The surface this nanobody covers on its target, an acyl carrier protein from Streptomyces, is a patch of helices and connecting loops, with nonpolar side chains flanked by charged ones. All the structures and outcomes here come from computation, and none from measurement.

Target sequence: MSQDTTVRAAGTGDDASSGAIVTDVMVTITGLPPEVCARPTAALANDLGVDSLQLLEIVETLQGRLGIVVADEVTARVRSVADLQDAVARLMAPAS

Starting nanobody: EVQLVESGGGLVQAGGSLRLSCVASGISVSNAGLAWYRQPPGNERDWVATINSRVTAYADSVKGRFTVSRDNAKNTLYLQMNSLEPEDTATYYCWDVLRKIWGQGTLVTVSS

In silico complex, binder last:
């Protein structure tokens, strides 16, 4: 595992983690509870009702809150909550 | 301003059914993301079900037994609970997801 579990910038604990921020952004955009938005197996379109415009809105918000750049080809491949969480985690991880 | 008021709780025997109501004011249930949570005695609050304009979802423990629905004319969220088990005993709360507003809760007791 090459991912760093150390919190870098946004405060401490679970609320500061990139996973917690992903969940919060999804709750805000979709209006669904965190328990639904945090389910890794949930399909963004079929299970959460996220269309392509909402996906772009989620990505843009994450870029601003986390200071990351998500390439268009990465966005095009995201289908599930886990895909989004993994993409963000990789972009937040230090070089290994 | 925004208020959520639950009702319909009570004592019911295992295997029975009960319908809970959550009457909303200050918002429209047709436009809101709303959820049911429950807190069993001495335990943490657990998510049960949610509904918004696009999605209906259930916790695995209640899937197939519970149904969430809305009545827009009465501005009311419902939770139909069938095949009740003693483990369903809890105080049930209605919750507005974006506004983070809770109702006062309604107690459901399922006896064997």

Residues are numbered sequentially along each chain, without an antibody numbering scheme. In the starting model, the binder's CDR2, CDR3 and framework surround the target stretch from Thr30 to Val36, and CDR2 also reaches the loop at target Gly49. Every edit is made to the binder and compared with the reference, the best design so far, which is initially the starting nanobody.

## Trial 1: position 33

With p.Gly33Lys in CDR1, the design ranks far worse. Binder Gly33 only grazes target Gly31, and the lysine variant has no reliable predicted pose. A long, charged side chain probably finds too little room so near the target backbone.

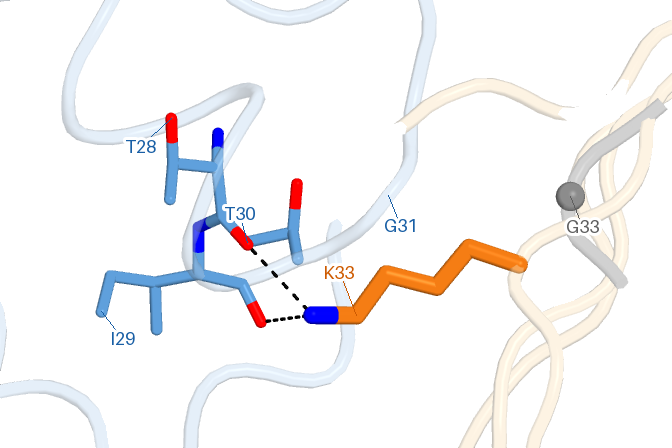
The p.Gly33Lys edit near target Thr28 to Gly31, with the old side chain gray, the new one orange and target residues blue, as in all the close-ups. The close-ups each come from a single predicted structure, whose polar contacts are dashed; the text goes by what most predictions agree on, which may be fewer bonds.

## Trial 2: positions 52 and 97

Together, p.Asn52Lys and p.Val97His rank far worse. In the reference, Asn52 of CDR2 hydrogen-bonds to the backbone of target Thr30, while Val97 of CDR3 rests on target Gly31, Leu32 and Pro33. The variant cannot be placed with confidence, and either larger residue could be responsible.

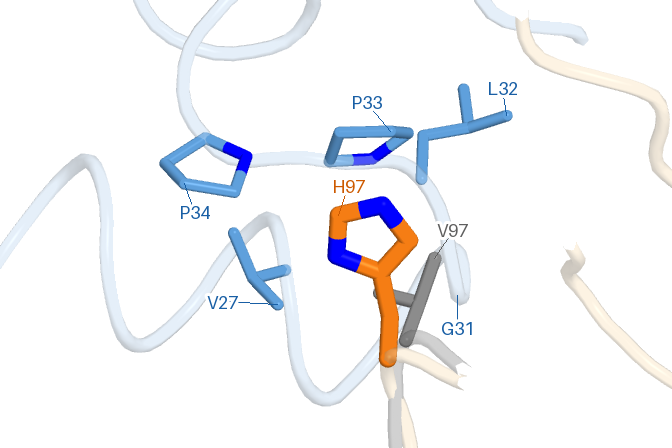
The p.Val97His edit, overlaid on the earlier design's pose, with target Val27 and Gly31 to Pro34.

## Trial 3: position 33

The edit p.Gly33Gln ranks far worse. The light touch on target Gly31 gives way to an uncertain pose. Glutamine is neutral, so size is a likelier problem than charge alone.

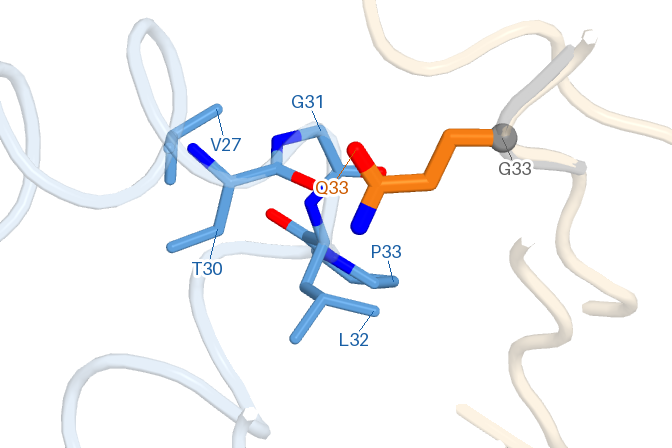
The p.Gly33Gln edit, overlaid on the earlier design's pose, with target Val27 and Thr30 to Pro33.

## Trial 4: position 98

Introducing p.Leu98His in CDR3 makes the design rank far worse. Binder Leu98 lies against target Thr28 and Gly31, whereas histidine yields no dependable complex. A flat, polar ring may be a poor substitute for branched hydrocarbon here.

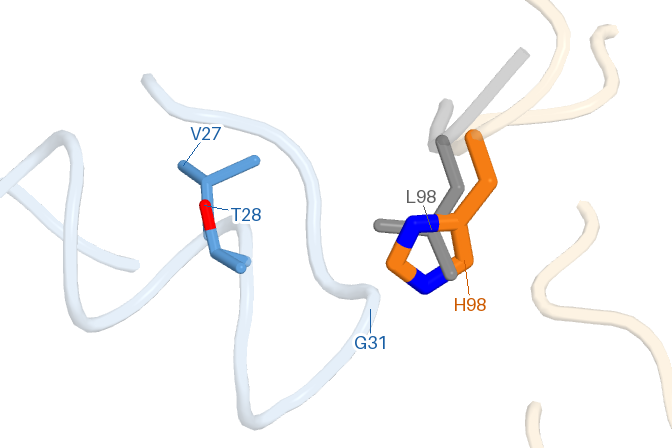
The p.Leu98His edit beside target Val27, Thr28 and Gly31.

## Trial 5: positions 54 and 57

The CDR2 pair p.Arg54Leu and p.Ala57Trp ranks far worse. Binder Arg54 hydrogen-bonds to the backbone of target Gly49, and Ala57 just brushes target Val36. Leucine cannot donate that bond and tryptophan adds much bulk, but the uncertain pose leaves their effects unseparated.

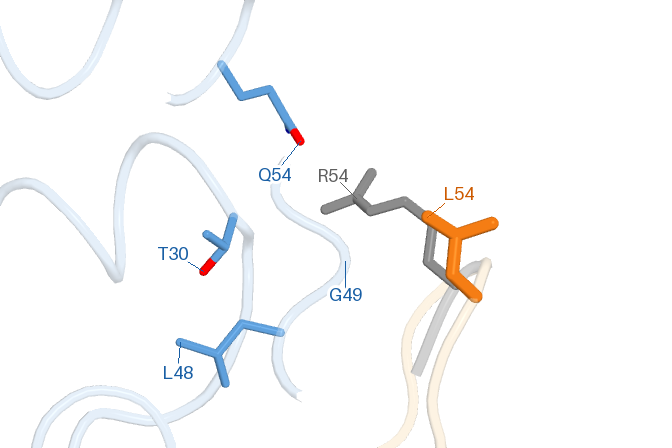
The p.Arg54Leu edit, overlaid on the earlier design's pose, with target Thr30, Leu48, Gly49 and Gln54.

## Trial 6: position 50

A design carrying p.Thr50Tyr in CDR2 ranks far worse. Binder Thr50 sits against target Pro33, and with tyrosine no convincing arrangement emerges. The aromatic ring probably needs space that the proline occupies.

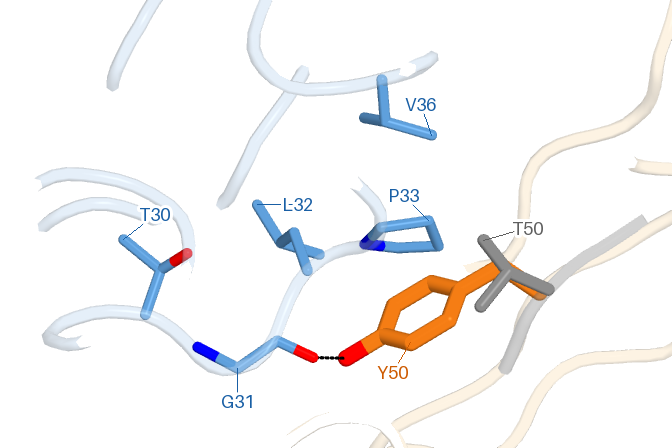
The p.Thr50Tyr edit beside target Thr30 to Pro33 and Val36.

## Trial 7: position 54

After p.Arg54Gln, the design ranks far worse. Glutamine could in principle replace arginine's hydrogen bond to target Gly49, yet the model settles on no trustworthy pose. Reach, positive charge or both may matter.

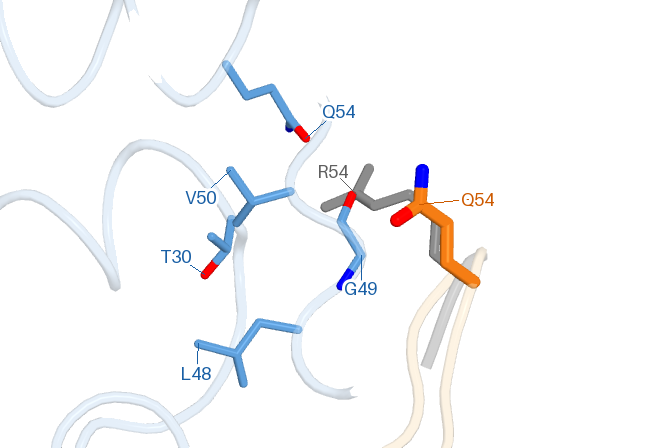
The p.Arg54Gln edit, overlaid on the earlier design's pose, with target Thr30, Leu48 to Val50 and Gln54.

## Trial 8: position 54

The p.Arg54Tyr variant ranks far worse, again without a reliable pose. Tyrosine has length and a hydrogen-bond donor, but is rigid and neutral. The loop at target Gly49 seems to prefer a flexible, positive partner.

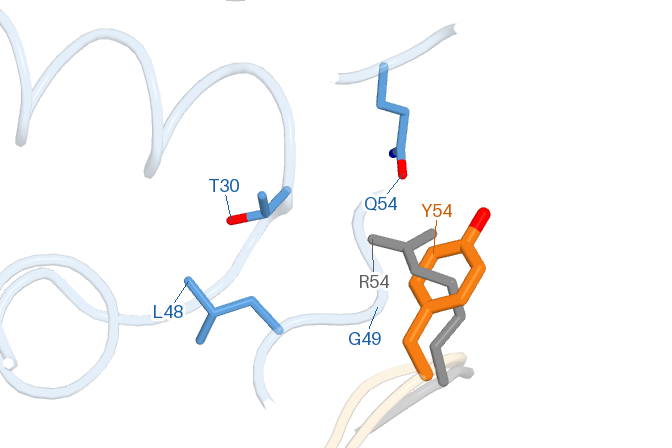
The p.Arg54Tyr edit, overlaid on the earlier design's pose, with target Thr30, Leu48, Gly49 and Gln54.

## Trial 9: position 50

With p.Thr50Val, the design ranks better. Valine keeps threonine's contact with target Pro33 and adds one with target Leu32. Exchanging a hydroxyl for a methyl preserves the compact shape and plausibly suits these nonpolar neighbors. This design becomes the reference.

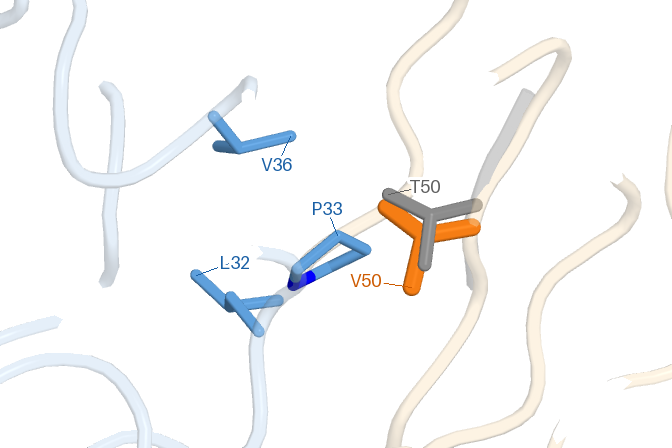
The p.Thr50Val edit beside target Leu32, Pro33 and Val36.

## Trial 10: position 35

The CDR1 edit p.Ala35Tyr ranks far worse. Binder Ala35 makes only glancing contact with target Pro33, and tyrosine leaves the pose unresolved. A light contact evidently need not mean room for a ring.

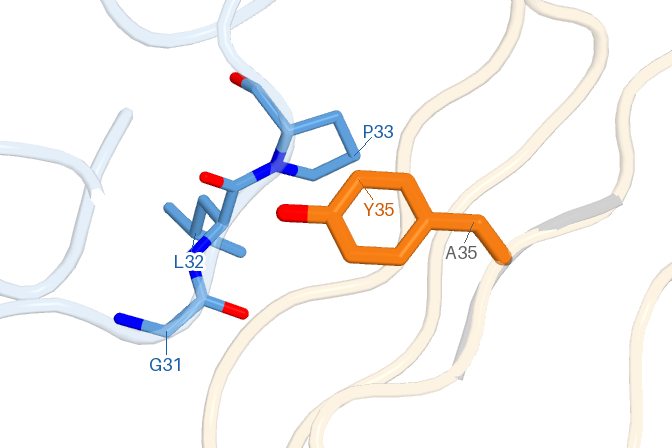
The p.Ala35Tyr edit, overlaid on the earlier design's pose, with target Gly31, Leu32 and Pro33.

## Trial 11: position 33

Making p.Gly33Ser gives a design that ranks better. Where glycine hardly reaches target Gly31, serine presses against it and hydrogen-bonds to its backbone. Binder Arg54 also regains its bond to target Gly49, which the Val50 reference lacks. Serine appears small enough to fit while supplying a donor, and it joins Val50 in the new reference.

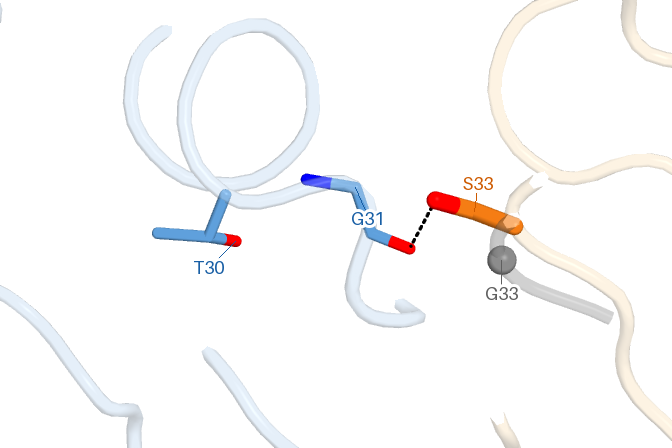
The p.Gly33Ser edit beside target Thr30 and Gly31.

## Trial 12: positions 50 and 98

Combining p.Val50Thr with p.Leu98Gln ranks far worse. Binder Thr50 keeps target Pro33 but loses Leu32, and binder Gln98 keeps target Gly31 but loses Thr28. Binder Trp47 and Tyr58 gain contacts with target Arg39, apparently without compensating. Both edits replace hydrocarbon with polar groups, so the cost may be shared.

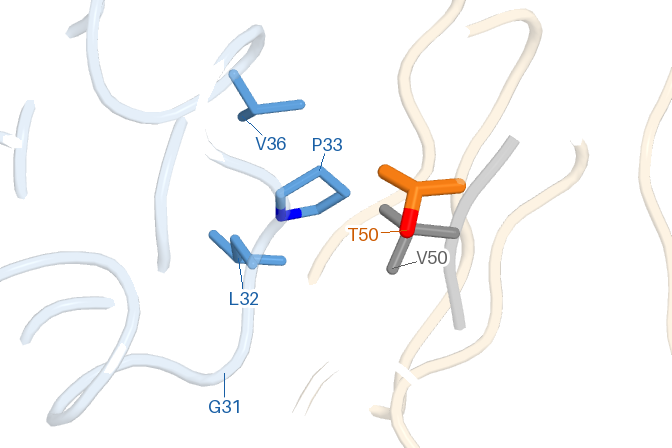
The p.Val50Thr edit beside target Gly31 to Pro33 and Val36.

## Trial 13: positions 50 and 54

The combination of p.Val50Ser and p.Arg54Lys ranks better. Binder Ser50 touches target Pro33 but gives up Leu32. Lys54 retains arginine's hydrogen bonds to the target's Gly49 backbone and Gln54, adding packing against Gly49 and a salt bridge with Asp51. Binder Trp47, Asn52 and Ala57 gain contacts with target Arg39, Leu32 and Val36, respectively.

The salt bridge is an attractive explanation, but the smaller serine may also let neighbors settle closer, and neither edit is tested alone. Both enter the reference, alongside Ser33.

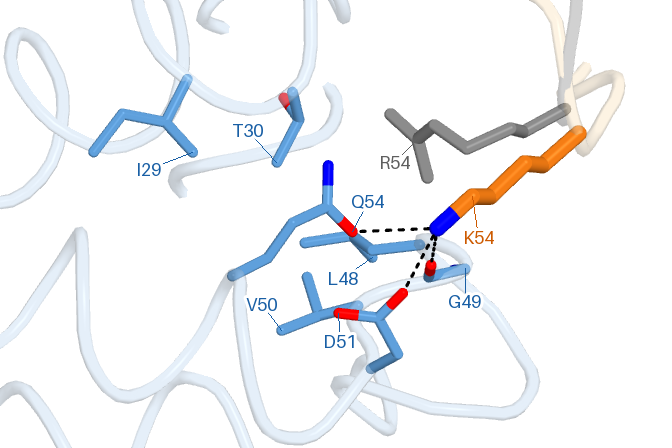
The p.Arg54Lys edit beside target Ile29, Thr30, Leu48 to Asp51 and Gln54.

## Trial 14: position 98

The design with p.Leu98Met ranks worse. Methionine keeps leucine's contact with target Thr28 but loses Gly31, and neighboring binder Val97 loses target Leu32. Both side chains are nonpolar, which suggests that leucine's branched shape matters too.

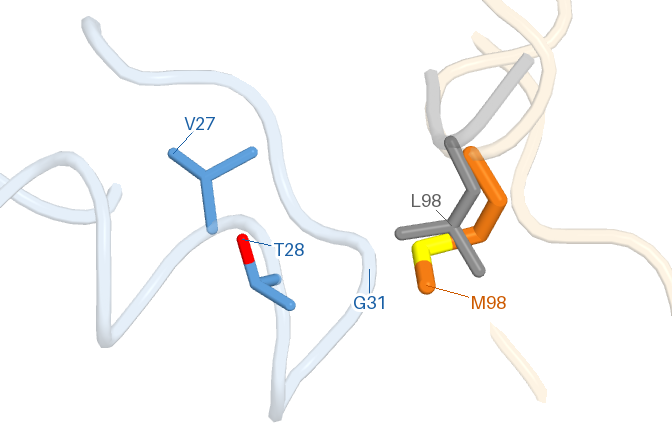
The p.Leu98Met edit beside target Val27, Thr28 and Gly31.

## Trial 15: position 50

Here p.Ser50Asn ranks far worse. Asparagine still meets target Pro33, but binder Asn52 loses target Leu32, Ala57 loses target Val36, and Tyr58 loses its backbone hydrogen bond with target Arg39. The larger amide may disturb how the rest of CDR2 is seated.

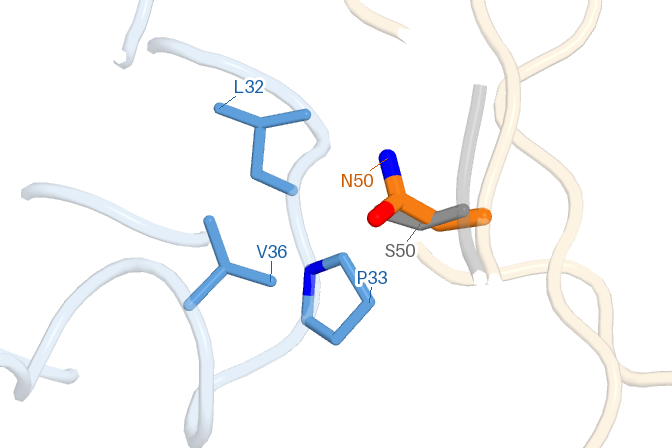
The p.Ser50Asn edit beside target Leu32, Pro33 and Val36.

## Trial 16: position 97

On making p.Val97Thr, the design ranks far worse. Of valine's target partners Gly31, Leu32 and Pro33, threonine keeps only Gly31. Binder Ser33 loses its hydrogen bond to Gly31 and binder Tyr37 parts from target Glu35, though binder Val55 gains target Asp47. Since the shapes are so similar, the hydroxyl is the likely liability on this nonpolar surface.

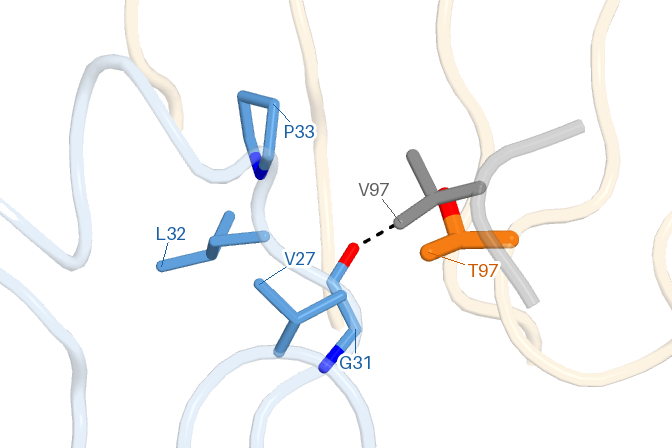
The p.Val97Thr edit beside target Val27 and Gly31 to Pro33.

## Trial 17: position 33

The edit p.Ser33Thr ranks far worse. Threonine retains the hydroxyl with which serine bonds to target Gly31, yet gives no credible pose. Even one extra methyl seems to be too much, consistent with the lysine and glutamine results.

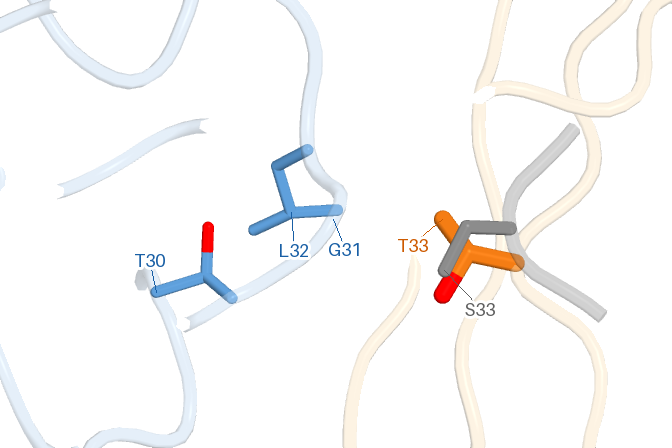
The p.Ser33Thr edit beside target Thr30, Gly31 and Leu32.

## Trial 18: position 95

With p.Trp95Met in CDR3, the design ranks about the same. Tryptophan rests on target Pro34, whereas methionine makes no persistent target contact, and binder Val97 loses target Leu32. The contacts do not explain why this costs so little. The reference keeps Trp95.

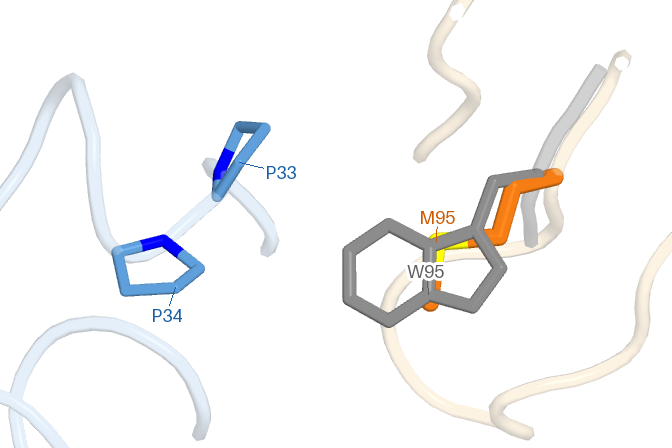
The p.Trp95Met edit beside target Pro33 and Pro34.

## The resulting design

The best design overall is that of trial 13, which differs from the start by p.Gly33Ser, p.Thr50Ser and p.Arg54Lys. It ranks far better than the starting nanobody, and its interface is predicted with confidence.

Final sequence: EVQLVESGGGLVQAGGSLRLSCVASGISVSNASLAWYRQPPGNERDWVASINSKVTAYADSVKGRFTVSRDNAKNTLYLQMNSLEPEDTATYYCWDVLRKIWGQGTLVTVSS

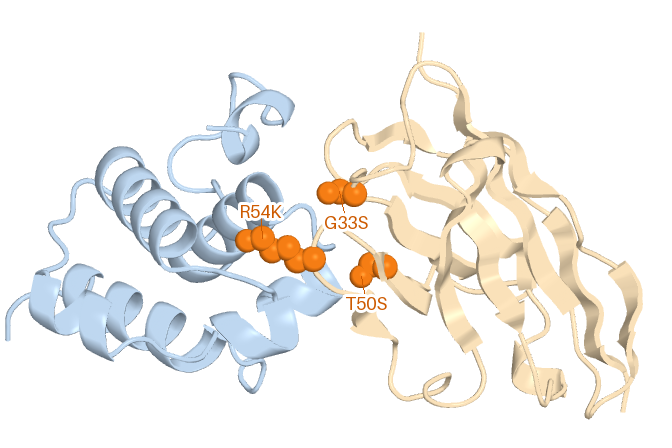
The whole final complex, with the target pale blue, the binder pale orange and side chains that differ from the start shown as orange spheres.

## What this target wants

The predictions favor a close fit around target Gly31, Leu32 and Pro33. Binder position 33 does best with serine, which bonds to the Gly31 backbone. Position 50 calls for a compact residue: valine improves on threonine, and serine serves in combination with Lys54. In CDR3, the branched, nonpolar Val97 and Leu98 are preferred, covering that stretch and target Thr28.

At binder position 54, the predictions favor a long, flexible, positive side chain, with lysine reaching target Gly49, Asp51 and Gln54. Binder Asn52 bonds to the target Thr30 backbone, and Val55 covers target Leu32 and Leu48. In the framework, Tyr37 bonds to target Glu35, Trp47 spans target Pro33 to Arg39, and Asp60 forms a salt bridge with Arg39, although the like-charged Lys63 lies nearby. None of these is edited alone, so their importance is inferred from the model. Trp95 appears replaceable, at least by methionine.

The changes predicted to be unfavorable are anything larger than serine at binder position 33, tyrosine at 35, tyrosine or asparagine at 50, neutral residues at 54, and polar ones at 97 or 98, where even nonpolar methionine falls short of Leu98.